# Side-chain swaps in an antibody Fv against a DUF427 protein

The starting design is a 223-residue antibody Fv, modelled against a DUF427 domain-containing protein.

Target: MTQTGEKLTIRDARTGRTIAEARADQYQKVEGNWYIDPAAVEQRVLKTTAHEYRCPYKGRCFYVDFEDGGDRTERVAWIYDDPKPGWEHIKGQYGFYAGETAAKFGKTREDARP

Starting design: VH: EVQLVESGGGLVQPGKSLKLSCEASGFDLEYYIMHWVRQAPGRGLESVAYITGRGGFTKYADAVKGRFTVSRDNAKNLLFLQMNILKSEDTAMYYCARLSIFRAYWGQGTMVTVSS VL: DIQMTQSPSSLPASLGDRVTINCQASQDIYGQVNWYQQKPGKAPKLLIYYANNLADGVPSRFSGSGSGRDSSFTISSLESEDIGSYYCQQNYSYPLTFGPGTKLEIK

Here is the predicted structure of the unmutated complex.
Amino acid sequence: MTQTGEKLTIRDARTGRTIAEARADQYQKVEGNWYIDPAAVEQRVLKTTAHEYRCPYKGRCFYVDFEDGGDRTERVAWIYDDPKPGWEHIKGQYGFYAGETAAKFGKTREDARP
Amino acid sequence: EVQLVESGGGLVQPGKSLKLSCEASGFDLEYYIMHWVRQAPGRGLESVAYITGRGGFTKYADAVKGRFTVSRDNAKNLLFLQMNILKSEDTAMYYCARLSIFRAYWGQGTMVTVSS
Amino acid sequence: DIQMTQSPSSLPASLGDRVTINCQASQDIYGQVNWYQQKPGKAPKLLIYYANNLADGVPSRFSGSGSGRDSSFTISSLESEDIGSYYCQQNYSYPLTFGPGTKLEIK
């Protein structure tokens, strides 16, 4: 499990393909999950969907699927395009499962430290 | 393992103040919204307040707005509820909680009784 | 604030019964409802999240459903350890609000 301050690599759990590689200054941990700057994310393998969730605190997010060739994994990430007041710092970042949520949902995994 | 332990409850007269504490362990408090939720004896559950992980934003139930203040000391893994101008209707068991989409962690509660 | 109503308020039942508790929000919450069990003197325990998902460690006899404003919670075959109070809770908008509770009793 990656600790804050380390390089963060996120992979699709089903295929092992890289979704994100982030330097320490390109991500943050919020509510136990990763929020990664788009510049560190391989956006060509991600499809933002119309499937939404309304967080009572952060507002509305849209789930993001992994799609690469014929391989698809649903809900590997999410994005808050217009978060509520107090959450401006996550606007436009890709949210990814970490810790207990990553273990629960099994959508992504992190690289072990070298 | 995640544990939350409340303290600071007791018997207090109306109009007085009381400060509750919640000690968190097994996780880094700074990354989580934390809640205070109360339950009057024989009654249901009622949200009191929440505070964001870094403390930059707070919300309160209408019944306590202007009288209660939620705060946190992330370096010490402590959450606080300052309760001023206490009323008899504030009598309740007070819980601190970390509430996520699929899990809920609650402390054991601390009892606050507001009585003459 | 979103008001939650809950029926019945008291539910006497026999062991082995199928038990259903209903909950309604004052506005659409799109299935964003949780269900809690509370034993006397204890903190609430999450049983069901987001309408129909079983929380970790919760027996499969518990289930839920919900859409729009309406949700329900079912125990397929009541066991003695299921006695207690049950609360629905909307997870759509703060303040998070709870139903008034259903006290489940052996008759």
């Amino acid at each position: 499990m990656t600790q804050t301050g380390e390089k963060l690599t996120i992979r699709d759990a089903r295929t092992g393909r890289t979704i994100a590689e982030a330097r320490a200054d390109q991500y943050q941990k919020v509510e136990g999950n990763w929020y990664i700057d788009p510049a560190a994310v391989e956006q060509r393998v991600l499809k933002t969907t119309a499937h939404e969730y309304r967080c009572p605190y952060k507002g509305r997010c849209f789930y993001v699927d992994f799609e690469d060739g014929g391989d698809r994994t649903e809900r590997v990430a999410w994005i808050y395009d217009d978060p509520k007041p107090g959450w401006e710092h996550i606007k436009g970042q890709y949210g990814f499962y970490a810790g207990e949520t990553a273990a629960k949902f099994g959508k992504t995994r992190e690289d072990a430290r070298p | 393992e995640v544990q939350l332990v409340e303290s600071g409850g007791g018997l207090v007269q109306p109009g007085k103040s009381l400060k509750l504490s919640c000690e968190a362990s097994g996780f880094d408090l700074e990354y989580y919204i934390m809640h205070w939720v109360r339950q009057a004896p024989g009654r249901g559950l009622e949200s009191v307040a929440y505070i964001t992980g870094r403390g930059g934003f707070t919300k309160y139930a209408d019944a306590v707005k202007g009288r209660f203040t939620v705060s946190r000391d992330n370096a010490k893994n402590l959450l606080f509820l300052q309760m001023n101008i206490l009323k008899s209707e504030d009598t309740a068991m007070y819980y601190c909680a970390r509430l996520s989409i699929f899990r809920a962690y609650w402390g054991q509660g601390t009892m606050v009784t507001v009585s003459s | 604030d979103i008001q939650m109503t809950q029926s019945p308020s008291s539910l006497p039942a026999s062991l082995g019964d199928r038990v259903t508790i209903n909950c309604q929000a004052s506005q659409d919450i799109y299935g964003q409802v949780n269900w809690y069990q509370q034993k006397p003197g204890k903190a609430p325990k999450l049983l069901i999240y987001y309408a129909n998902n079983l929380a970790d460690g919760v027996p499969s006899r518990f289930s839920g459903s919900g859409s729009g404003r309406d949700s329900s919670f079912t125990i397929s075959s009541l066991e003695s350890e299921d006695i207690g109070s049950y609360y629905c809770q909307q997870n759509y908008s703060y303040p998070l609000t709870f139903g008034p509770g259903t006290k489940l009793e052996i008759k």

Every structure and binding verdict here comes from computation, not experiment. Numbering runs sequentially along each chain, and binder residues are marked VH or VL.

The first two VH loops sit against target Lys29, Glu31, Gly32, Tyr57 and the loop from Pro85 to Trp87. The third reaches target Tyr53 and a helical patch of Glu100, Thr101, Lys104 and Phe105. VL meets target Tyr53, Arg54, Pro56 and Lys104. Each candidate is built on, and compared with, the current lead, initially this design.

## VH p.Tyr32Leu

Does this swap improve complementarity with the target?

Prediction: No, binding worsens sharply. VH Tyr32 rests against target Glu31 and Gly32, and with leucine no reliable binding arrangement emerges. A branched side chain may be a poor substitute for a flat ring against this loop.

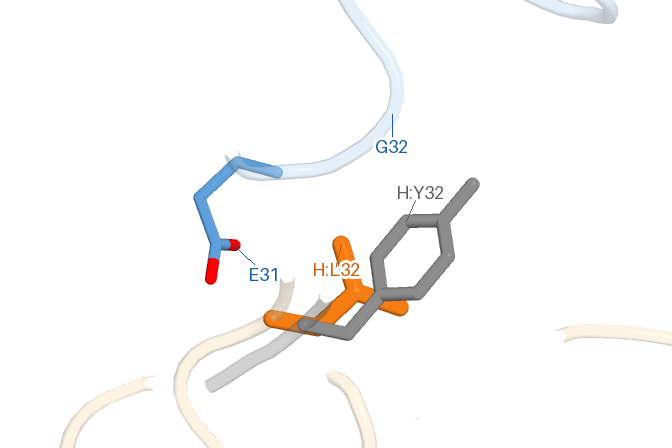
VH p.Tyr32Leu is overlaid on the earlier pose, with the old side chain gray, the new one orange, and target Glu31 and Gly32 blue. Dashes in these pictures mark polar contacts in a single prediction; the text follows the consensus of the predictions, so the two can differ.

## VH p.Arg103Asn

What does this swap do to the interaction?

Prediction: Nothing notable; the interaction holds. VH Arg103 forms a salt bridge with target Glu100, whereas asparagine makes no lasting contact. VH Arg98 also pairs with that glutamate in the lead, which may cushion the loss. The swap is not kept.

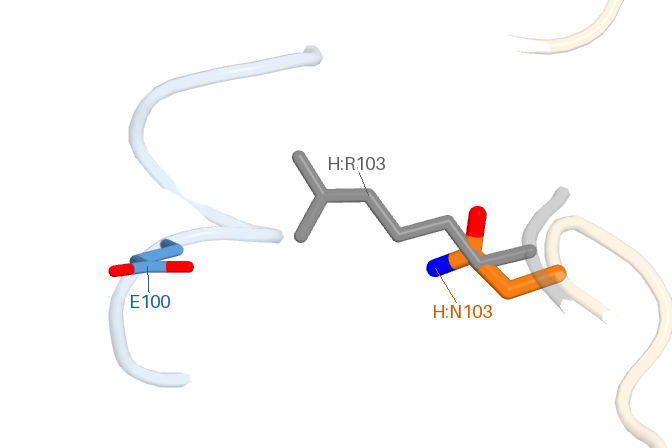
VH p.Arg103Asn is shown with target Glu100.

## VH p.Tyr31Glu

What is this swap's effect on binding?

Prediction: Positive. Like the tyrosine, VH Glu31 lies against target Lys29 and makes backbone hydrogen bonds to target Glu31 and Gly32. These unchanged contacts do not explain the gain, though a negative charge near the lysine may help. This candidate becomes the current lead.

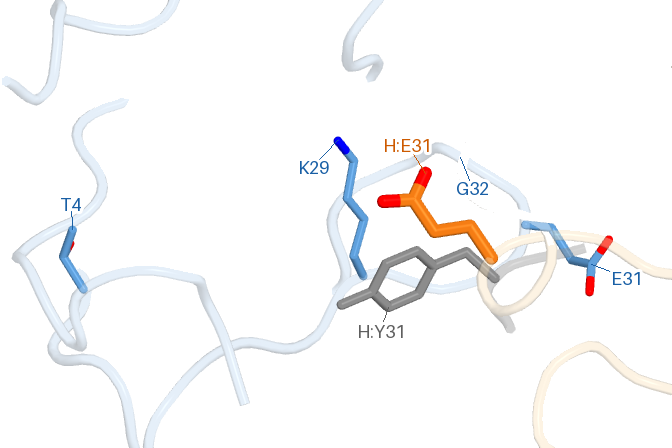
VH p.Tyr31Glu is shown with target Thr4, Lys29, Glu31 and Gly32.

## VH p.Arg54Gln + VH p.Phe102Gln + VL p.Gln32Trp + VL p.Asn91Ile

Would I regret ordering this candidate?

Prediction: Probably; binding gets far worse. In the lead, VH Phe102 covers the target's helical patch, VL Gln32 and VL Asn91 hydrogen-bond to target Arg54 and Tyr53 respectively, and VH Arg54 has no stable partner. The candidate cannot be placed with confidence, and no single swap can be blamed.

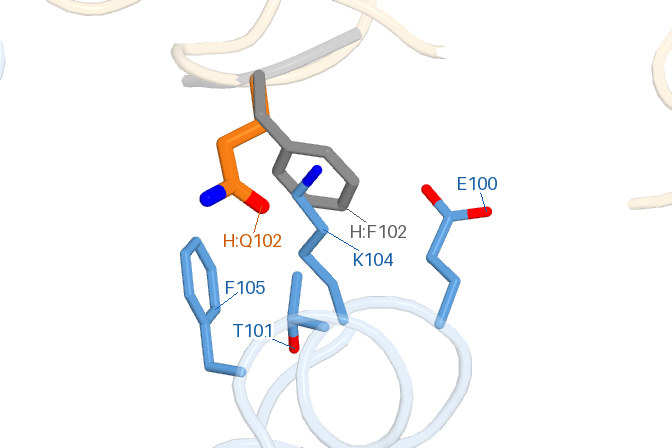
VH p.Phe102Gln is overlaid on the earlier pose beside target Glu100, Thr101, Lys104 and Phe105.

## VH p.Ile33Asn

Is this variant worth pursuing for binding?

Prediction: No, it binds much worse. VH Ile33 nestles among target Glu31, Tyr57 and Trp87, with a backbone hydrogen bond to the glutamate. Asparagine yields no dependable model of the complex, perhaps because a polar amide fits poorly beside those aromatic rings.

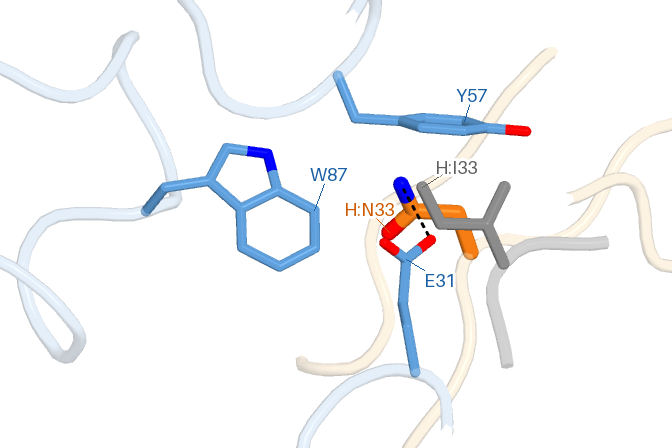
VH p.Ile33Asn is shown with target Glu31, Tyr57 and Trp87.

## VH p.Ile33Arg + VH p.His35Ile + VL p.Tyr50Phe + VL p.Asn91Val

How would a binder carrying these swaps fare?

Prediction: Likely worse than the current lead. VH Arg33 adds a salt bridge to target Glu31 but brings positive charge close to target Lys58. VH Ile35 and VL Val91 give up hydrogen bonds to target Tyr57 and Tyr53 respectively, and VH Arg98 loses its bridge to target Glu100. These costs apparently outweigh the gains, which include VL Phe50 settling against target Tyr53.

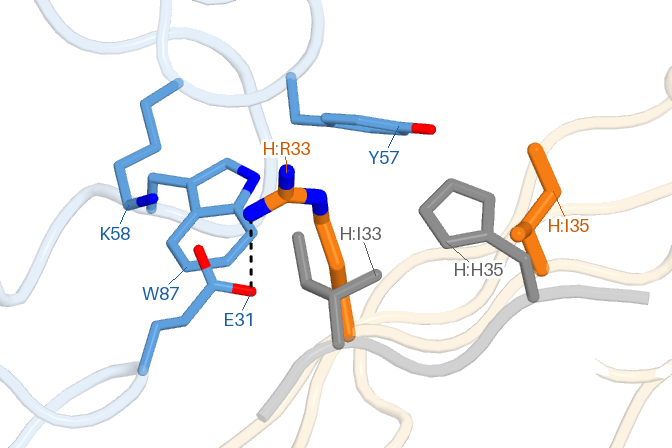
VH p.Ile33Arg + VH p.His35Ile are shown with target Glu31, Tyr57, Lys58 and Trp87.

## VH p.Tyr32Ala + VH p.Tyr50Ala + VL p.Tyr49Arg + VL p.Tyr50Phe

Do these swaps improve the fit at the interface?

Prediction: No, binding worsens greatly. The alanines remove rings that lie against target Glu31, Gly32 and Tyr57, while the two VL tyrosines only graze target Lys104 and Glu52 in the lead. Lost VH packing is a plausible cause, but the swaps come together and give no trustworthy pose.

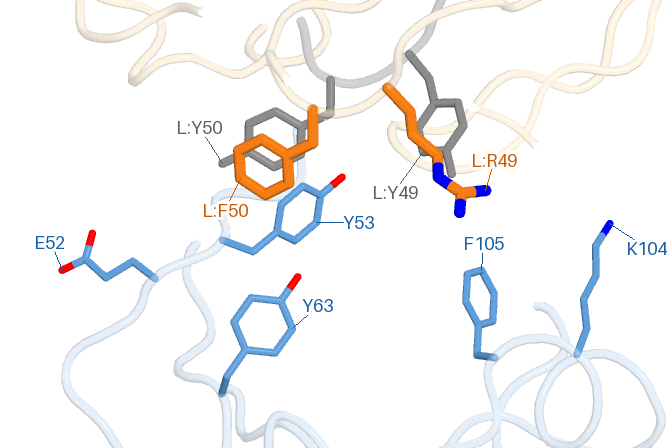
VL p.Tyr50Phe + VL p.Tyr49Arg are shown with target Glu52, Tyr53, Tyr63, Lys104 and Phe105.

## VH p.Ile101Phe

What happens to the interaction with this swap?

Prediction: It tightens. VH Ile101 contacts target Tyr53, while phenylalanine keeps that contact and also reaches target Phe105. A longer nonpolar side chain seems to help by spanning both rings. This candidate becomes the current lead.

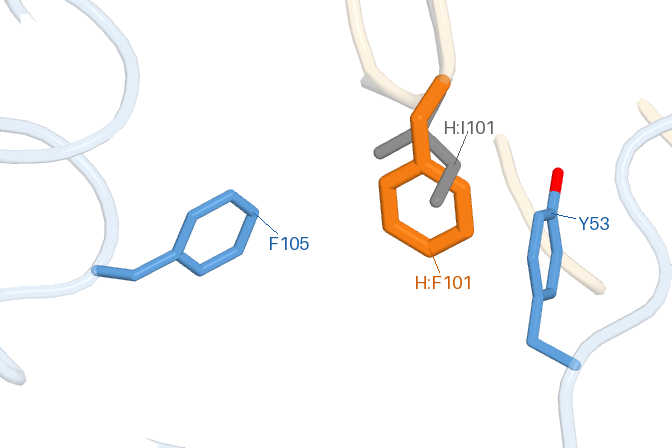
VH p.Ile101Phe is shown with target Tyr53 and Phe105.

## VH p.Thr52Ile + VH p.Phe57Thr + VL p.Asn91Leu + VL p.Tyr94Phe

Briefly, what is this set's effect on binding?

Prediction: Strongly negative. VH Ile52 preserves packing with target Trp87, but VH Thr57 loses the ring's contact with target Pro85 and Gly86. VL Leu91 drops the hydrogen bond to target Tyr53, and VL Phe94 loses a faint touch on target Pro56 and Tyr57. New contacts elsewhere apparently fail to compensate.

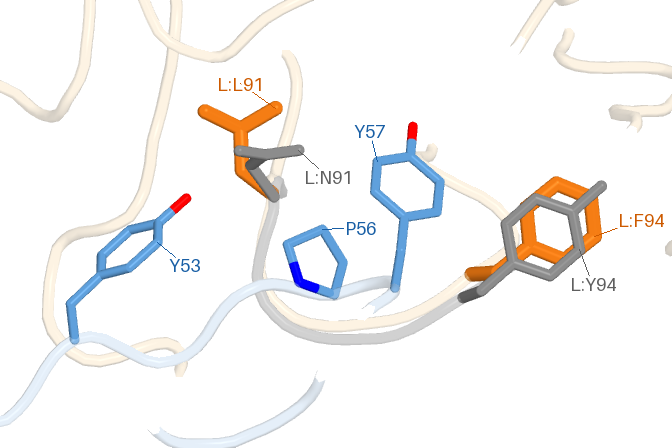
VL p.Asn91Leu + VL p.Tyr94Phe are shown with target Tyr53, Pro56 and Tyr57.

## VL p.Asp56Asn

Is this a swap I would regret, binding-wise?

Prediction: Probably; binding gets worse. The salt bridge from VL Asp56 to target Lys104 becomes a hydrogen bond. Aspartate and asparagine have nearly the same shape, so the charge is probably what matters.

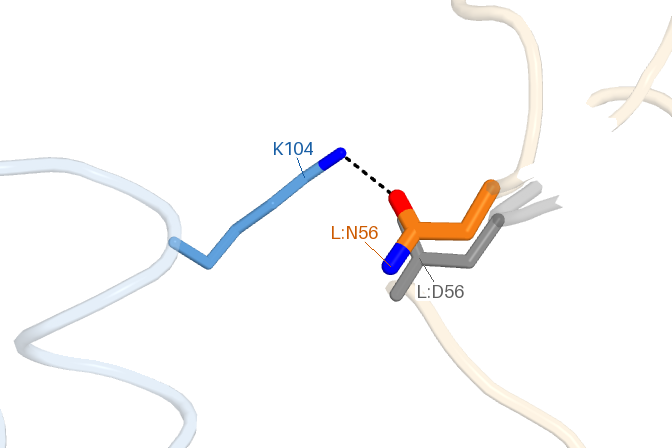
VL p.Asp56Asn is shown with target Lys104.

## VH p.Phe102Gly

Does this variant merit pursuit for binding?

Prediction: No, it binds worse. VH Phe102 lies across target Thr101, Lys104 and Phe105, and glycine keeps none of those contacts. VH Arg103 also trades its bridge to target Glu100 for a hydrogen bond to Thr101. Lost packing, and perhaps a floppier loop, could explain the decline.

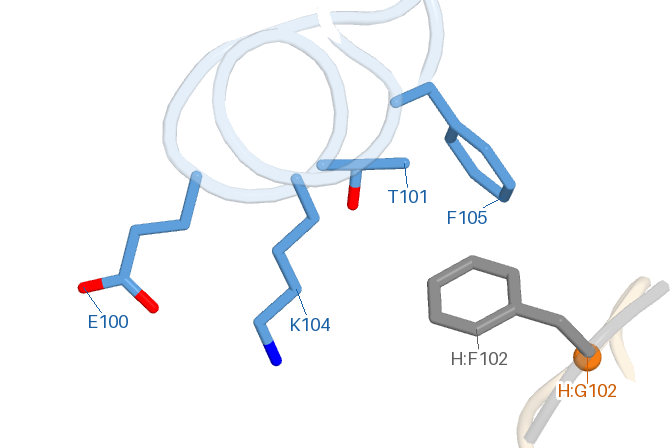
VH p.Phe102Gly is shown with target Glu100, Thr101, Lys104 and Phe105.

## VH p.Tyr32Phe

Were the binder to carry this swap, how would it fare?

Prediction: Likely on par with the current lead. Phenylalanine rests on target Glu31 and Gly32 just as tyrosine does. Alongside the leucine result, this suggests that the ring matters and the hydroxyl is dispensable. The lead keeps tyrosine.

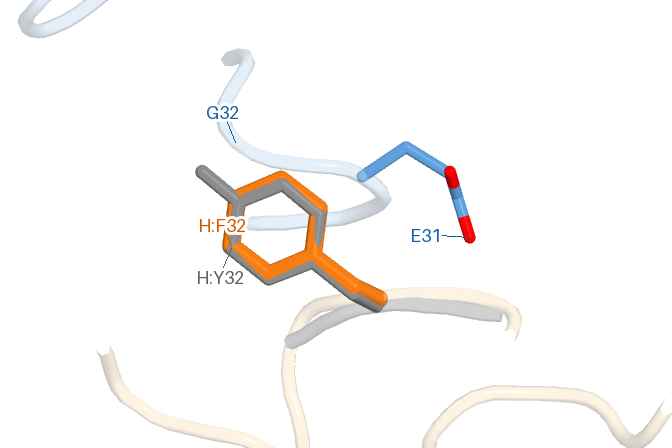
VH p.Tyr32Phe is shown with target Glu31 and Gly32.

## VH p.Arg54Thr

Does this swap make the interface more complementary?

Prediction: No, binding is essentially unchanged. VH Arg54 only brushes target Gln28, and threonine has no persistent contact, so there seems little to lose. The lead stays as it is.

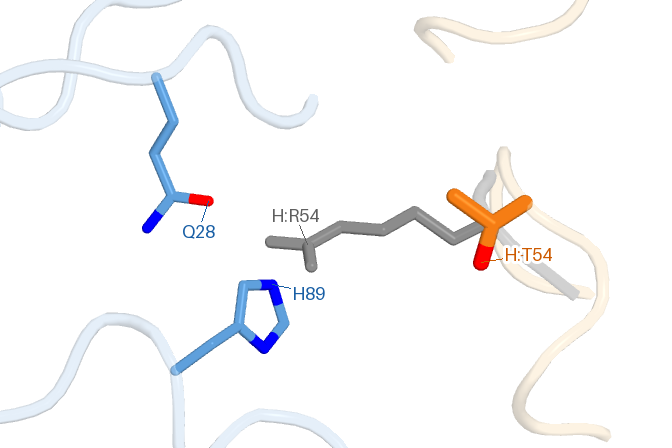
VH p.Arg54Thr is shown with target Gln28 and His89.

## VL p.Tyr92Phe

How does this swap affect the interaction?

Prediction: The interaction holds. Phenylalanine retains the packing of VL Tyr92 against target Arg54. A backbone hydrogen bond to that arginine disappears, apparently at little cost. The swap is not carried forward.

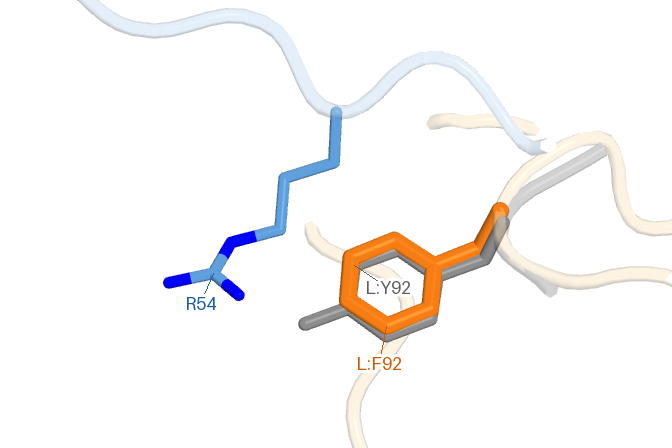
VL p.Tyr92Phe is shown with target Arg54.

## VH p.Ile33Val + VL p.Gln32Ile + VL p.Ser93Asp + VL p.Tyr94Val

What is their effect on binding?

Prediction: Positive. Where serine only skims target Pro56, VL Asp93 forms a salt bridge with target Lys84. VL Val94 sits against target Tyr57, which the tyrosine hardly meets, and VH Val33 keeps the isoleucine's contacts while adding target Trp87. VL Ile32 stays against target Arg54 but loses the hydrogen bond to its backbone and the contact with target Tyr53.

Elsewhere, VH Tyr50 and the VH Leu99 backbone gain hydrogen bonds to target Trp87 and Tyr57 respectively, and VL Tyr30 replaces VL Tyr92 against target Arg54. The new charge pair and rearranged packing may both help, but no swap is tested alone. All four enter the current lead.

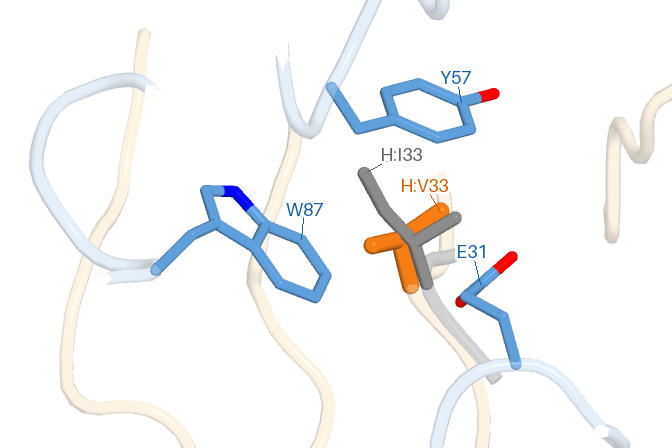
VH p.Ile33Val is shown with target Glu31, Tyr57 and Trp87.

## VH p.Phe101Leu + VL p.Tyr49Glu + VL p.Tyr50Asn + VL p.Tyr92Leu

Is this a combination I would regret ordering?

Prediction: Probably; binding weakens. VH Leu101 touches target Tyr53 but no longer reaches Phe105. VL Asn50 loses the tyrosine's packing against target Tyr53 and its hydrogen bond to the Arg54 backbone. VL Glu49 and VH Phe102 lose touch with target Lys104, while VL Leu92 gains contact with target Arg54. Thinner packing around the target's aromatic rings may explain the net loss.

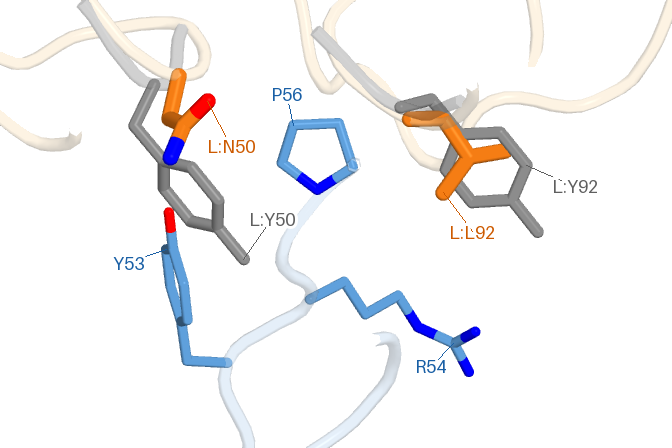
VL p.Tyr92Leu + VL p.Tyr50Asn are shown with target Tyr53, Arg54 and Pro56.

## VH p.Phe101Met

Is this candidate worth pursuing?

Prediction: Not for binding, which stays about the same. Methionine, like phenylalanine, spans target Tyr53 and Phe105, suggesting that nonpolar reach matters more here than aromaticity. The lead keeps phenylalanine.

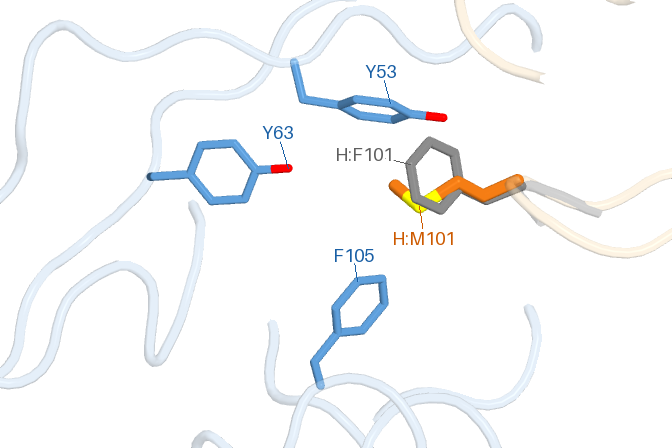
VH p.Phe101Met is shown with target Tyr53, Tyr63 and Phe105.

## VL p.Tyr30His

How would the binder fare with this swap?

Prediction: Likely level with the current lead. Both tyrosine and histidine lie against target Arg54, so either flat ring appears to serve. The swap is not kept.

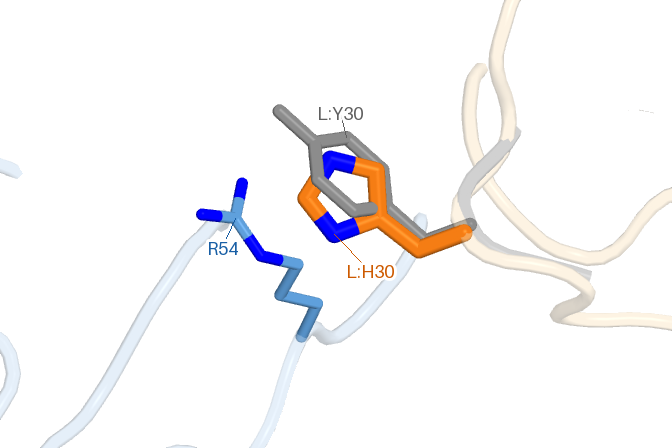
VL p.Tyr30His is shown with target Arg54.

## The final design

The best design carries VH p.Tyr31Glu + VH p.Ile33Val + VH p.Ile101Phe + VL p.Gln32Ile + VL p.Ser93Asp + VL p.Tyr94Val. It is predicted to bind far better than the starting design, and its interface is modelled with confidence.

Final design: VH: EVQLVESGGGLVQPGKSLKLSCEASGFDLEEYVMHWVRQAPGRGLESVAYITGRGGFTKYADAVKGRFTVSRDNAKNLLFLQMNILKSEDTAMYYCARLSFFRAYWGQGTMVTVSS VL: DIQMTQSPSSLPASLGDRVTINCQASQDIYGIVNWYQQKPGKAPKLLIYYANNLADGVPSRFSGSGSGRDSSFTISSLESEDIGSYYCQQNYDVPLTFGPGTKLEIK

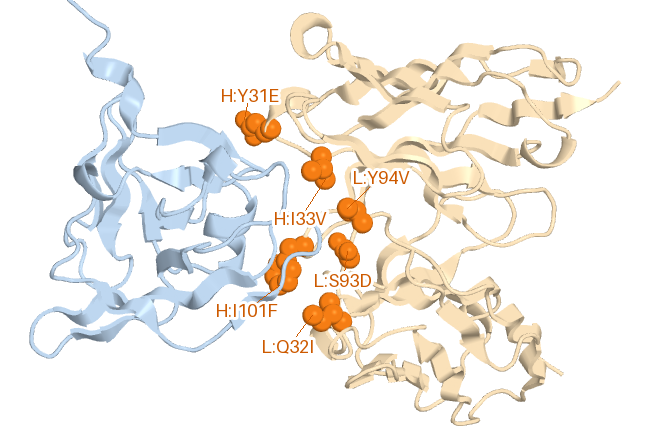
The final complex shows the target in pale blue, the binder in pale orange, and side chains that differ from the start as orange spheres.

## What this target wants

The predictions favor an aromatic ring at VH 32 against target Glu31 and Gly32, and a compact nonpolar residue at VH 33 beside target Tyr57 and Trp87. They also favor phenylalanine or methionine at VH 101 to span target Tyr53 and Phe105, and phenylalanine at VH 102 to cover the helical patch.

Acidic side chains near the target's lysines are favored too: VL Asp56 at Lys104, VH Glu31 near Lys29 and, on evidence from a combined change only, VL Asp93 at Lys84. VH His35, VH Tyr50, VH Phe57, VL Tyr50 and VL Asn91 are sensible to retain, though they are only ever replaced in groups. VH 54, VH 103, VL 30 and VL 92 tolerate the single swaps tried.

The predictions argue against removing the rings at VH 32 or VH 102, putting a polar amide at VH 33, shortening the reach of VH 101, or neutralizing VL Asp56.